The target was an EcoRII type II restriction endonuclease C-terminal domain-containing protein from Pseudomonadota.

Target sequence: MRSIGMRDGADGDEQSIRNAAGSRRARPTGGVRRVKLDVHPGVRVGLALENHLAPLFGALGIRCSRAAVTERRSKPDFLFPGATQYRDPAFDPLRLTMLGVKSTCKDRWRQILPEADRIGTKHLLTLETGISEHQTGEMQSQSVQLVLPRVLHETYSVAQRGWLWDVRGFTNLVLSRQQP

Starting antibody Fv (VH and VL, each numbered sequentially): VH: EVQLQESGPSLVKPSQTLSLTCSVTGDSISNKEWSWIRKFPGNKLEYMGYIFSPSVYYYHPSLKSRISITRDTSKNQYYLQLNSVTTEDTATYYCASGSMDVWGAGTTVTVSS VL: DIVLTQSPATLSVTPGDSVSLSCRASQSVKKFLHWYQQKSHESPRLLIKYASKSMSGIPSRFSGSGSGTDFTLSINSVETEDFGMYFCQQLWRFPYTFGGGTKLEIK

Structure prediction before any mutation:
Amino acid sequence: MRSIGMRDGADGDEQSIRNAAGSRRARPTGGVRRVKLDVHPGVRVGLALENHLAPLFGALGIRCSRAAVTERRSKPDFLFPGATQYRDPAFDPLRLTMLGVKSTCKDRWRQILPEADRIGTKHLLTLETGISEHQTGEMQSQSVQLVLPRVLHETYSVAQRGWLWDVRGFTNLVLSRQQP
Amino acid sequence: EVQLQESGPSLVKPSQTLSLTCSVTGDSISNKEWSWIRKFPGNKLEYMGYIFSPSVYYYHPSLKSRISITRDTSKNQYYLQLNSVTTEDTATYYCASGSMDVWGAGTTVTVSS
Amino acid sequence: DIVLTQSPATLSVTPGDSVSLSCRASQSVKKFLHWYQQKSHESPRLLIKYASKSMSGIPSRFSGSGSGTDFTLSINSVETEDFGMYFCQQLWRFPYTFGGGTKLEIK
Repeated sequence: MRSIGMRDGADGDEQSIRNAAGSRRARPTGGVRRVKLDVHPGVRVGLALENHLAPLFGALGIRCSRAAVTERRSKPDFLFPGATQYRDPAFDPLRLTMLGVKSTCKDRWRQILPEADRIGTKHLLTLETGISEHQTGEMQSQSVQLVLPRVLHETYSVAQRGWLWDVRGFTNLVLSRQQP
Repeated sequence: EVQLQESGPSLVKPSQTLSLTCSVTGDSISNKEWSWIRKFPGNKLEYMGYIFSPSVYYYHPSLKSRISITRDTSKNQYYLQLNSVTTEDTATYYCASGSMDVWGAGTTVTVSS
Repeated sequence: DIVLTQSPATLSVTPGDSVSLSCRASQSVKKFLHWYQQKSHESPRLLIKYASKSMSGIPSRFSGSGSGTDFTLSINSVETEDFGMYFCQQLWRFPYTFGGGTKLEIK
């Protein structure tokens, strides 16, 4: 398996995420073959993933709030730059970002859709391999942008890969949105 | 003052590739989003997509098989490539900042035999 | 795709008149609605962002209102320099879409 381990700051970012990951069977469509992986039910991979992401964001100088309450008691996993800016009606909404984190998605990615009314395009980080083109088409139609380590992109079809973001790209975009 | 200027051919034959350059002055293109928009005859505007980085970009779904938006940070330029053009791609093409508060002057491209 | 319908298609007025331009979205875009002006032989100029926030340097006679599906650009006391095309754009969902435009012309 190709490491997420790019050896500079971006390499470290994806390596830390990979270290938090469990294995998961994916059901790809298109040119990506199905891979059978062991699922280890005793591991809370989603919680470990968030716990790895938070120090990563801090080390990159990215401001965020974890599990901040938004409208109707919704709690995005990460909100950028943070809850203070989200609640300030004068703050530019295009500089706001949210990230949902689900180590495996299935239909649960839809849970992020009602979160954060001020943010139109919602980001979802996952470690799930080979999500079907039908599901990613639905994500695209709802303006959900999928983010995952570069090494996992090869489990997706060529058409899907033209839409996927890697973790370095996401963190660079968020950081750019936090510049004056 | 940020300024954008489109350049490229004004006439392209059907089935060929349309290639345009946006030159940006007054700011670095690094770490910012940069857009392409086109205006068809009859005043219909279409947002084509943006580039932030080689791994962070967006393409309009109707163009996804034909479009490529790329950049060269050393030249402070970004590019539009549209493959397999038809007469329906005849339009004025604009580059714009990601917030679309700054636009280039536009360049009219005609696709004709 | 979210369709934006602008009305009227053409609005003929005398300088000094006050006018309202309508933009209606096929589904809610919250406040993610921008207004642009485009005069002949010029590129679009962003007037109003997020339904109601005027850009720096835009004359105070321009104002925007609305949320959800119904939006209005108001021009209080039209001046001769205001004639041209006006477009709305939604930025709530990809693909971003534009309205078909309203032409503001001298009567």

All structures and effects on binding were computed rather than measured.

## Variant 1: VL Y50S

VL Y50, in CDR-L2, lay against target D92, P93 and L94, hydrogen bonding to D92 and the L94 backbone. In the model, Y50S appeared to leave the antibody far worse at binding. Serine only grazed P93, and a new salt bridge from VL K49 to target D92 did not compensate, suggesting that the ring's packing mattered. The starting Fv remained the working design.

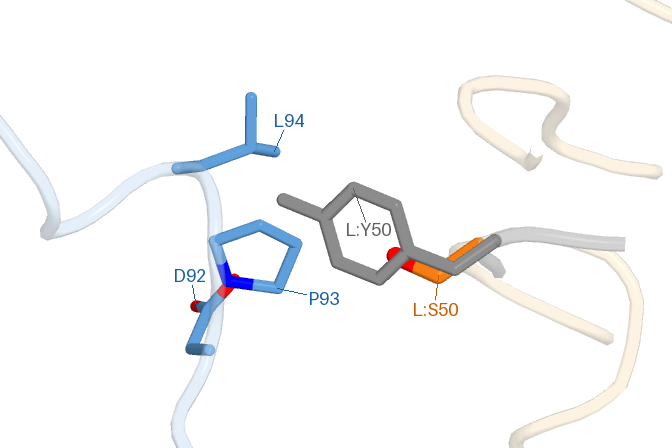
VL Y50S is shown with the old side chain gray, the new one orange, and target D92, P93 and L94 blue. In every panel, a dashed line is a polar contact in that particular model; the text goes by what most predictions agree on, which may be fewer bonds.

## Variant 2: VL F32Y

VL F32, in CDR-L1, rested on target P93 and R118. The F32Y variant was predicted to come out about level with the working design and was not kept. Tyrosine retained P93 and hydrogen bonded to the R118 backbone, while VL K30 gained a salt bridge to target D117. These polar contacts may have barely repaid the cost of displacing water.

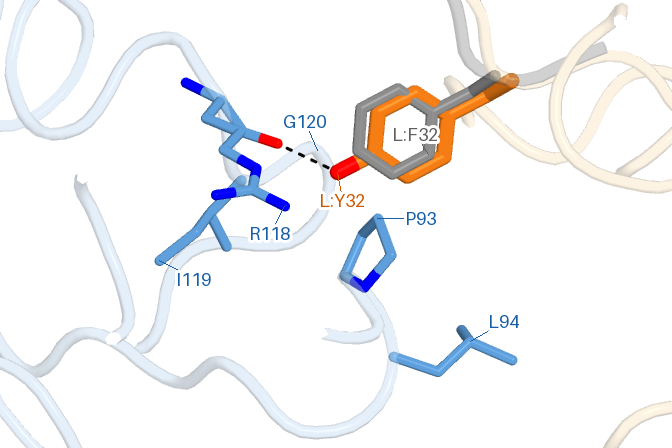
VL F32Y is shown with target P93, L94 and R118 to G120.

## Variant 3: VL Y96W

VL Y96, in CDR-L3, had no stable contact with the target. With Y96W, binding was expected to be stronger, and the mutation entered the working design. Tryptophan made no stable contact either, although VL K30 paired with target D117 and VL Y50 lost its packing against target L94. The same salt bridge had brought no gain in variant 2, so the contacts did not explain the improvement.

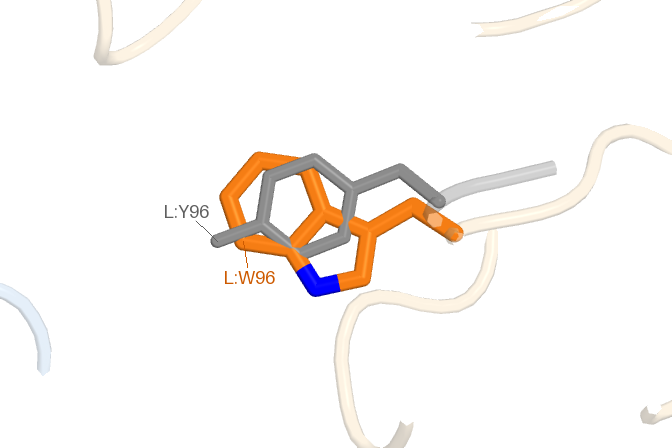
VL Y96W is shown with no target residue near enough to draw.

## Variant 4: VH G98Y and VL W92Y

VH G98, in CDR-H3, made no lasting contact, whereas VL W92, in CDR-L3, covered target D117, I119 and G120. The prediction for the two tyrosine substitutions was a rise in binding, and both were carried forward. VL Y92 kept only G120, but VH Y98, VL L91 and VL W96 all now packed against target L94. Enclosing this hydrophobic side chain was a likely source of the gain, though neither mutation was tested alone.

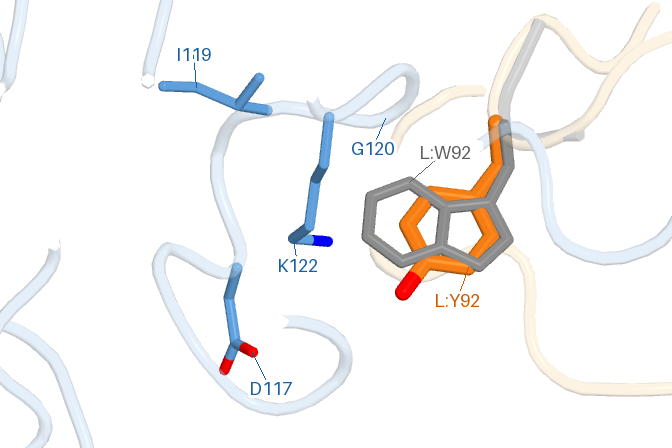
VL W92Y is shown with target D117, I119, G120 and K122.

## Variant 5: VH F52L

VH F52, in CDR-H2, lay on a target helix at N172, L173 and S176. With F52L in place, the modelled antibody bound far less well, and the mutation was dropped. Leucine reached the same residues, so no lost contact accounted for the decline. A broad, flat ring may have fitted the helix surface more closely than a branched side chain.

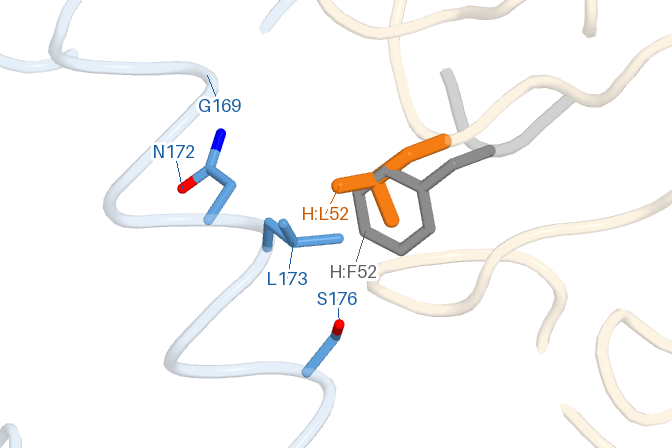
VH F52L is shown with target G169, N172, L173 and S176.

## Variant 6: VL F94Y

VL F94, in CDR-L3, hydrogen bonded through its backbone to target S143. F94Y appeared to leave modelled binding no better or worse and was set aside. Tyrosine preserved that bond and added packing against target T121, while VL L91 lost its packing against target L94, perhaps an even exchange.

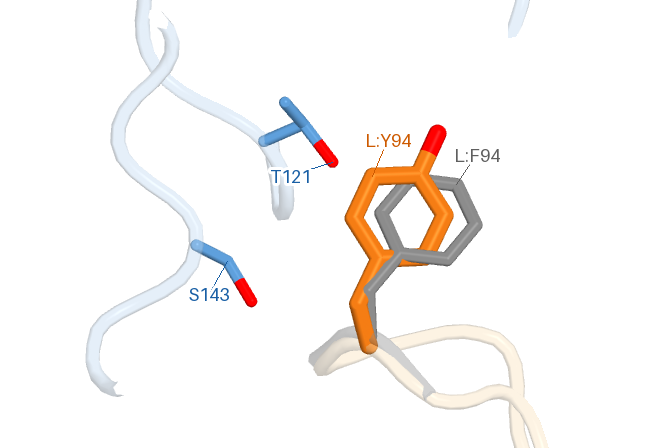
VL F94Y is shown with target T121 and S143.

## Variant 7: VH N31Q

VH N31, in CDR-H1, only brushed target S176. N31Q was predicted to roughly match the working design, which stayed unchanged. The longer amide reached target N172 as well, but both contacts were probably too marginal to matter.

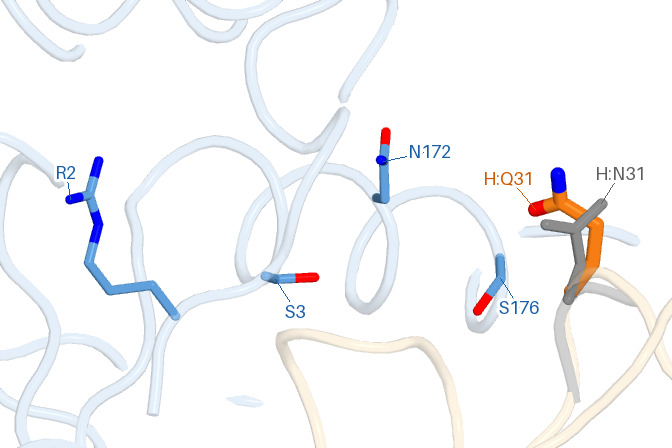
VH N31Q is shown with target R2, S3, N172 and S176.

## Variant 8: VL R93Y

VL R93, in CDR-L3, hydrogen bonded to target Q142. For R93Y, expected binding was stronger than that of the working design, and the mutation was adopted. Tyrosine itself only skimmed target S143, but neighbouring VL Y92 gained packing against target D117 and I119 and a hydrogen bond to the D117 backbone. The benefit may therefore have come from a better-seated loop. Removing a positive charge that had lain near target K122 in the starting complex might also have helped.

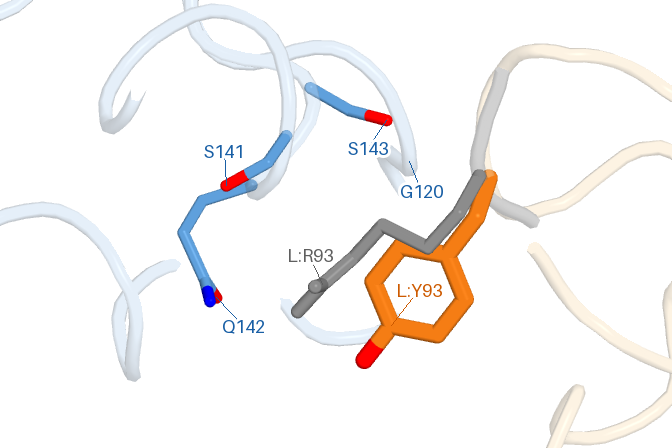
VL R93Y is shown with target G120 and S141 to S143.

## Variant 9: VL F94I

VL F94 still held target S143 through a backbone hydrogen bond. The prediction for F94I was essentially flat, and phenylalanine was retained. Isoleucine kept the bond and also packed against S143. Together with F94Y, this suggested that the position contributed mainly through its backbone and tolerated different bulky side chains.

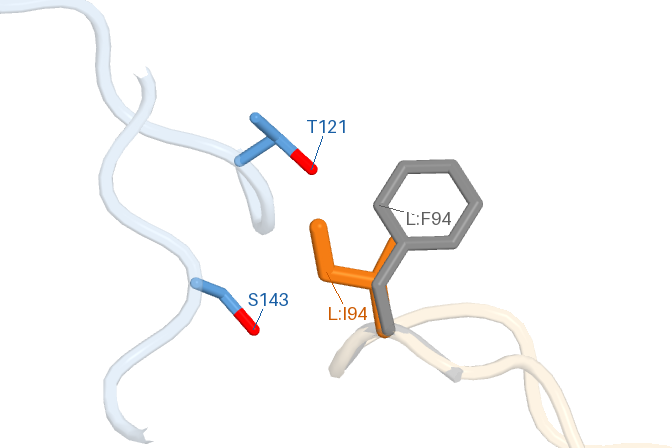
VL F94I is shown with target T121 and S143.

## Variant 10: VL Y50F

VL Y50 now hydrogen bonded to target D92 and rested on P93. With Y50F in place, the modelled antibody bound about as well as before, and the change was not taken up. Phenylalanine gave up the hydrogen bond but packed against target P93 and L94, while VL L91 and W96 lost their packing on that leucine. Set beside Y50S, this implied that the ring mattered more than the hydroxyl.

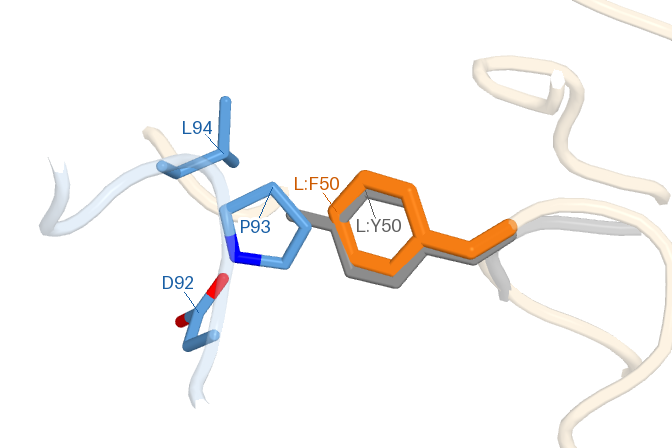
VL Y50F is shown with target D92, P93 and L94.

## Variant 11: VH E33D and VH S55N

VH E33, in CDR-H1, packed against target L173 and formed a salt bridge with R177, while VH S55, in CDR-H2, hydrogen bonded to target D166. In the model, E33D with S55N appeared to weaken binding, and both were discarded. The shorter aspartate kept R177 but lost L173, and asparagine hydrogen bonded to target R150 while merely packing against D166. The salt bridge between VL K30 and target D117 also disappeared. Any of these losses could have contributed, and the mutations' effects could not be separated.

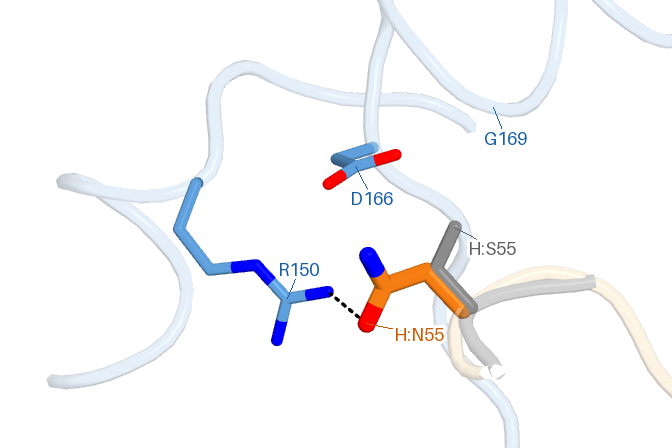
VH S55N is shown with target R150, D166 and G169.

## Variant 12: VL Y50K

Y50K replaced the VL tyrosine that engaged target D92 and P93. This variant was predicted to fall far behind the working design and was rejected. Lysine packed against P93 but formed no salt bridge with D92. The antibody shifted on the target, separating VL K30 from target D117 and breaking the bond from VL K53 to the target P89 backbone. A flexible, charged side chain seemed no substitute for an aromatic ring on this largely nonpolar patch.

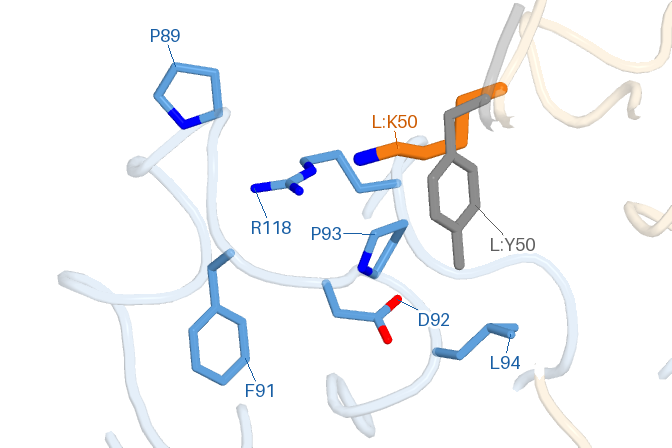
VL Y50K is shown with target P89, F91 to L94 and R118.

## Variant 13: VH Y50I and VH Y98Q

VH Y50, in CDR-H2, lightly touched target W165, and VH Y98 lay against target L94. With Y50I and Y98Q together, binding was expected to be far weaker, so neither was kept. Isoleucine made no stable contact, and glutamine scarcely reached L94. The binding orientation moved, with packing lost between VL L91 and target L94, VH Y57 and target G162, and VL K30 and target D117. Opening the enclosure around L94 was a plausible cause, although Y50I could also have been responsible.

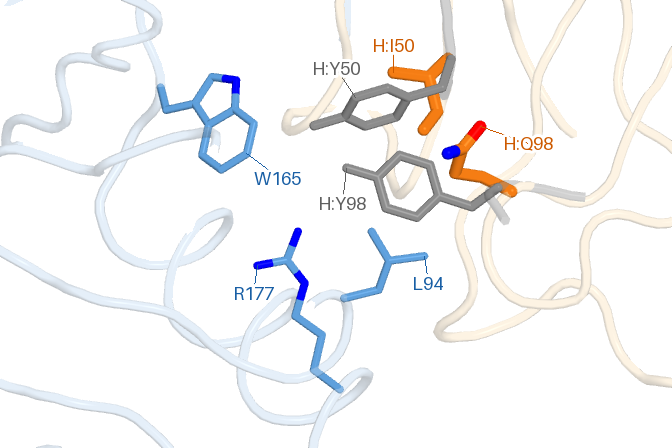
VH Y98Q and Y50I are shown with target L94, W165 and R177.

## Variant 14: VH Y57G and VL Y92S

VH Y57, in CDR-H2, packed against target G162 and hydrogen bonded to its backbone, while its own backbone bonded to target W165. VL Y92 spanned target D117, I119 and G120. Predicted binding went down with Y57G and Y92S, and the working design stood. Glycine only grazed W165 and serine only G120, although VH V56 gained packing against target L173. The small residues probably left too much surface uncovered, but the share due to each was unresolved.

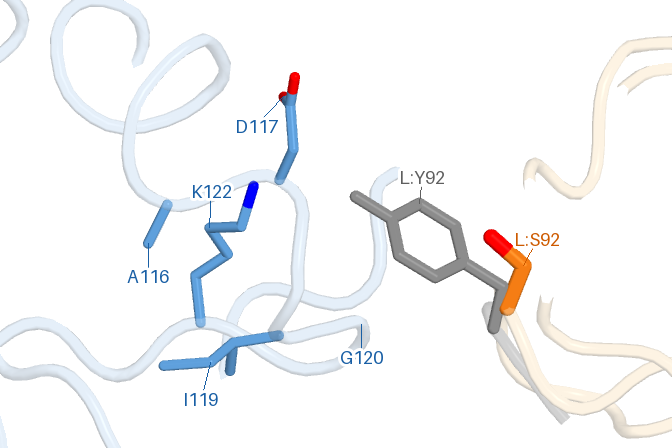
VL Y92S is shown with target A116, D117, I119, G120 and K122.

## Variant 15: VH S55H

VH S55 offered a hydrogen bond to target D166. With S55H in place, computed binding was much the same, and serine stayed. Histidine exchanged that bond for glancing contacts with target R150, L164, W165 and D166, suggesting that the bond was not essential.

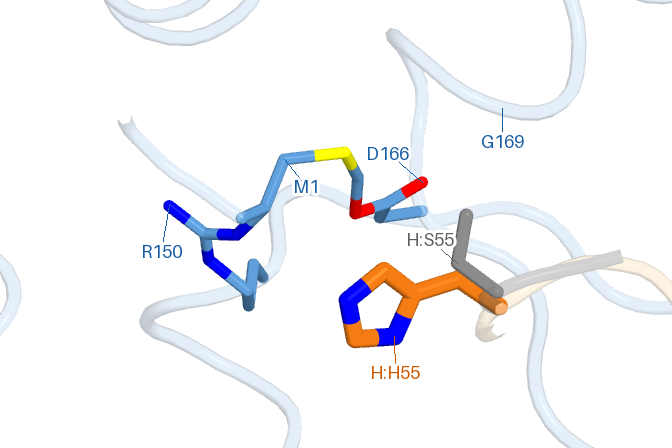
VH S55H is shown with target M1, R150, D166 and G169.

## Variant 16: VH S99Y

VH S99, in CDR-H3, made only faint contact with target L94. S99Y appeared to leave modelled binding neither better nor worse and was not adopted. Tyrosine packed against target L94 and R95, and VH Y98 gained a hydrogen bond to target R177, but VL L91 lost its packing against L94. Extra bulk may simply have redistributed contacts around an already covered leucine.

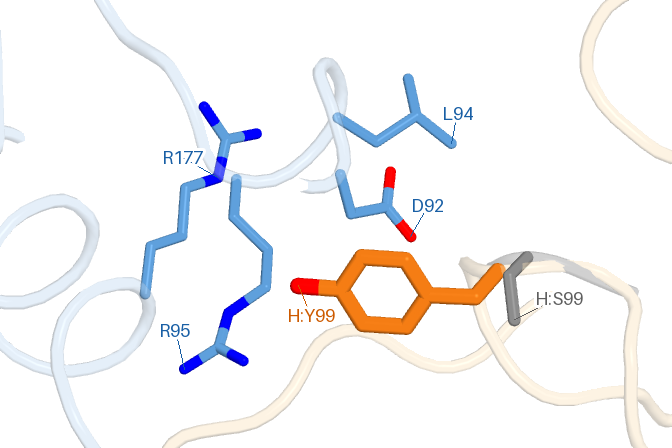
VH S99Y is shown with target D92, L94, R95 and R177.

## The final design and the target's preferences

The best design was variant 8, which combined VH G98Y with VL W92Y, R93Y and Y96W. It was predicted to bind far better than the starting Fv, and its interface was modelled with confidence.

Final sequence: VH: EVQLQESGPSLVKPSQTLSLTCSVTGDSISNKEWSWIRKFPGNKLEYMGYIFSPSVYYYHPSLKSRISITRDTSKNQYYLQLNSVTTEDTATYYCASYSMDVWGAGTTVTVSS VL: DIVLTQSPATLSVTPGDSVSLSCRASQSVKKFLHWYQQKSHESPRLLIKYASKSMSGIPSRFSGSGSGTDFTLSINSVETEDFGMYFCQQLYYFPWTFGGGTKLEIK

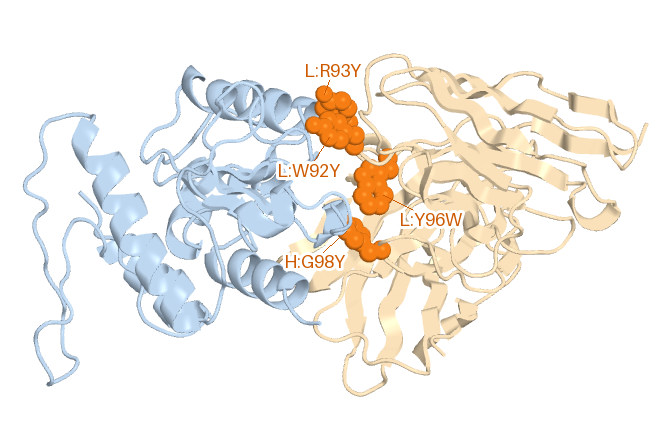
The final complex is shown with the target pale blue, the antibody pale orange and the mutated side chains as orange spheres.

The predictions favored aromatic and hydrophobic coverage of target P93 and L94, provided by tyrosine or phenylalanine at VL 32 and VL 50 together with VH Y98, VL L91 and VL W96. Along the target helix from N172 to R177, they preferred phenylalanine to leucine at VH 52, beside the salt bridge from VH E33. Tyrosine was favored over arginine at VL 93, apparently helping VL Y92 settle onto target D117 to G120. Support for glutamate at VH 33 and tyrosine at VH 57, VH 98 and VL 92 came only from paired mutations.

VH 31, VH 55, VH 99 and VL 94 tolerated the single substitutions tried without predicted gain. The changes to avoid were those that replaced an interface ring with a smaller or more flexible side chain, above all at VL 50 and VH 52. The exception was VL 94, where the backbone made the contact.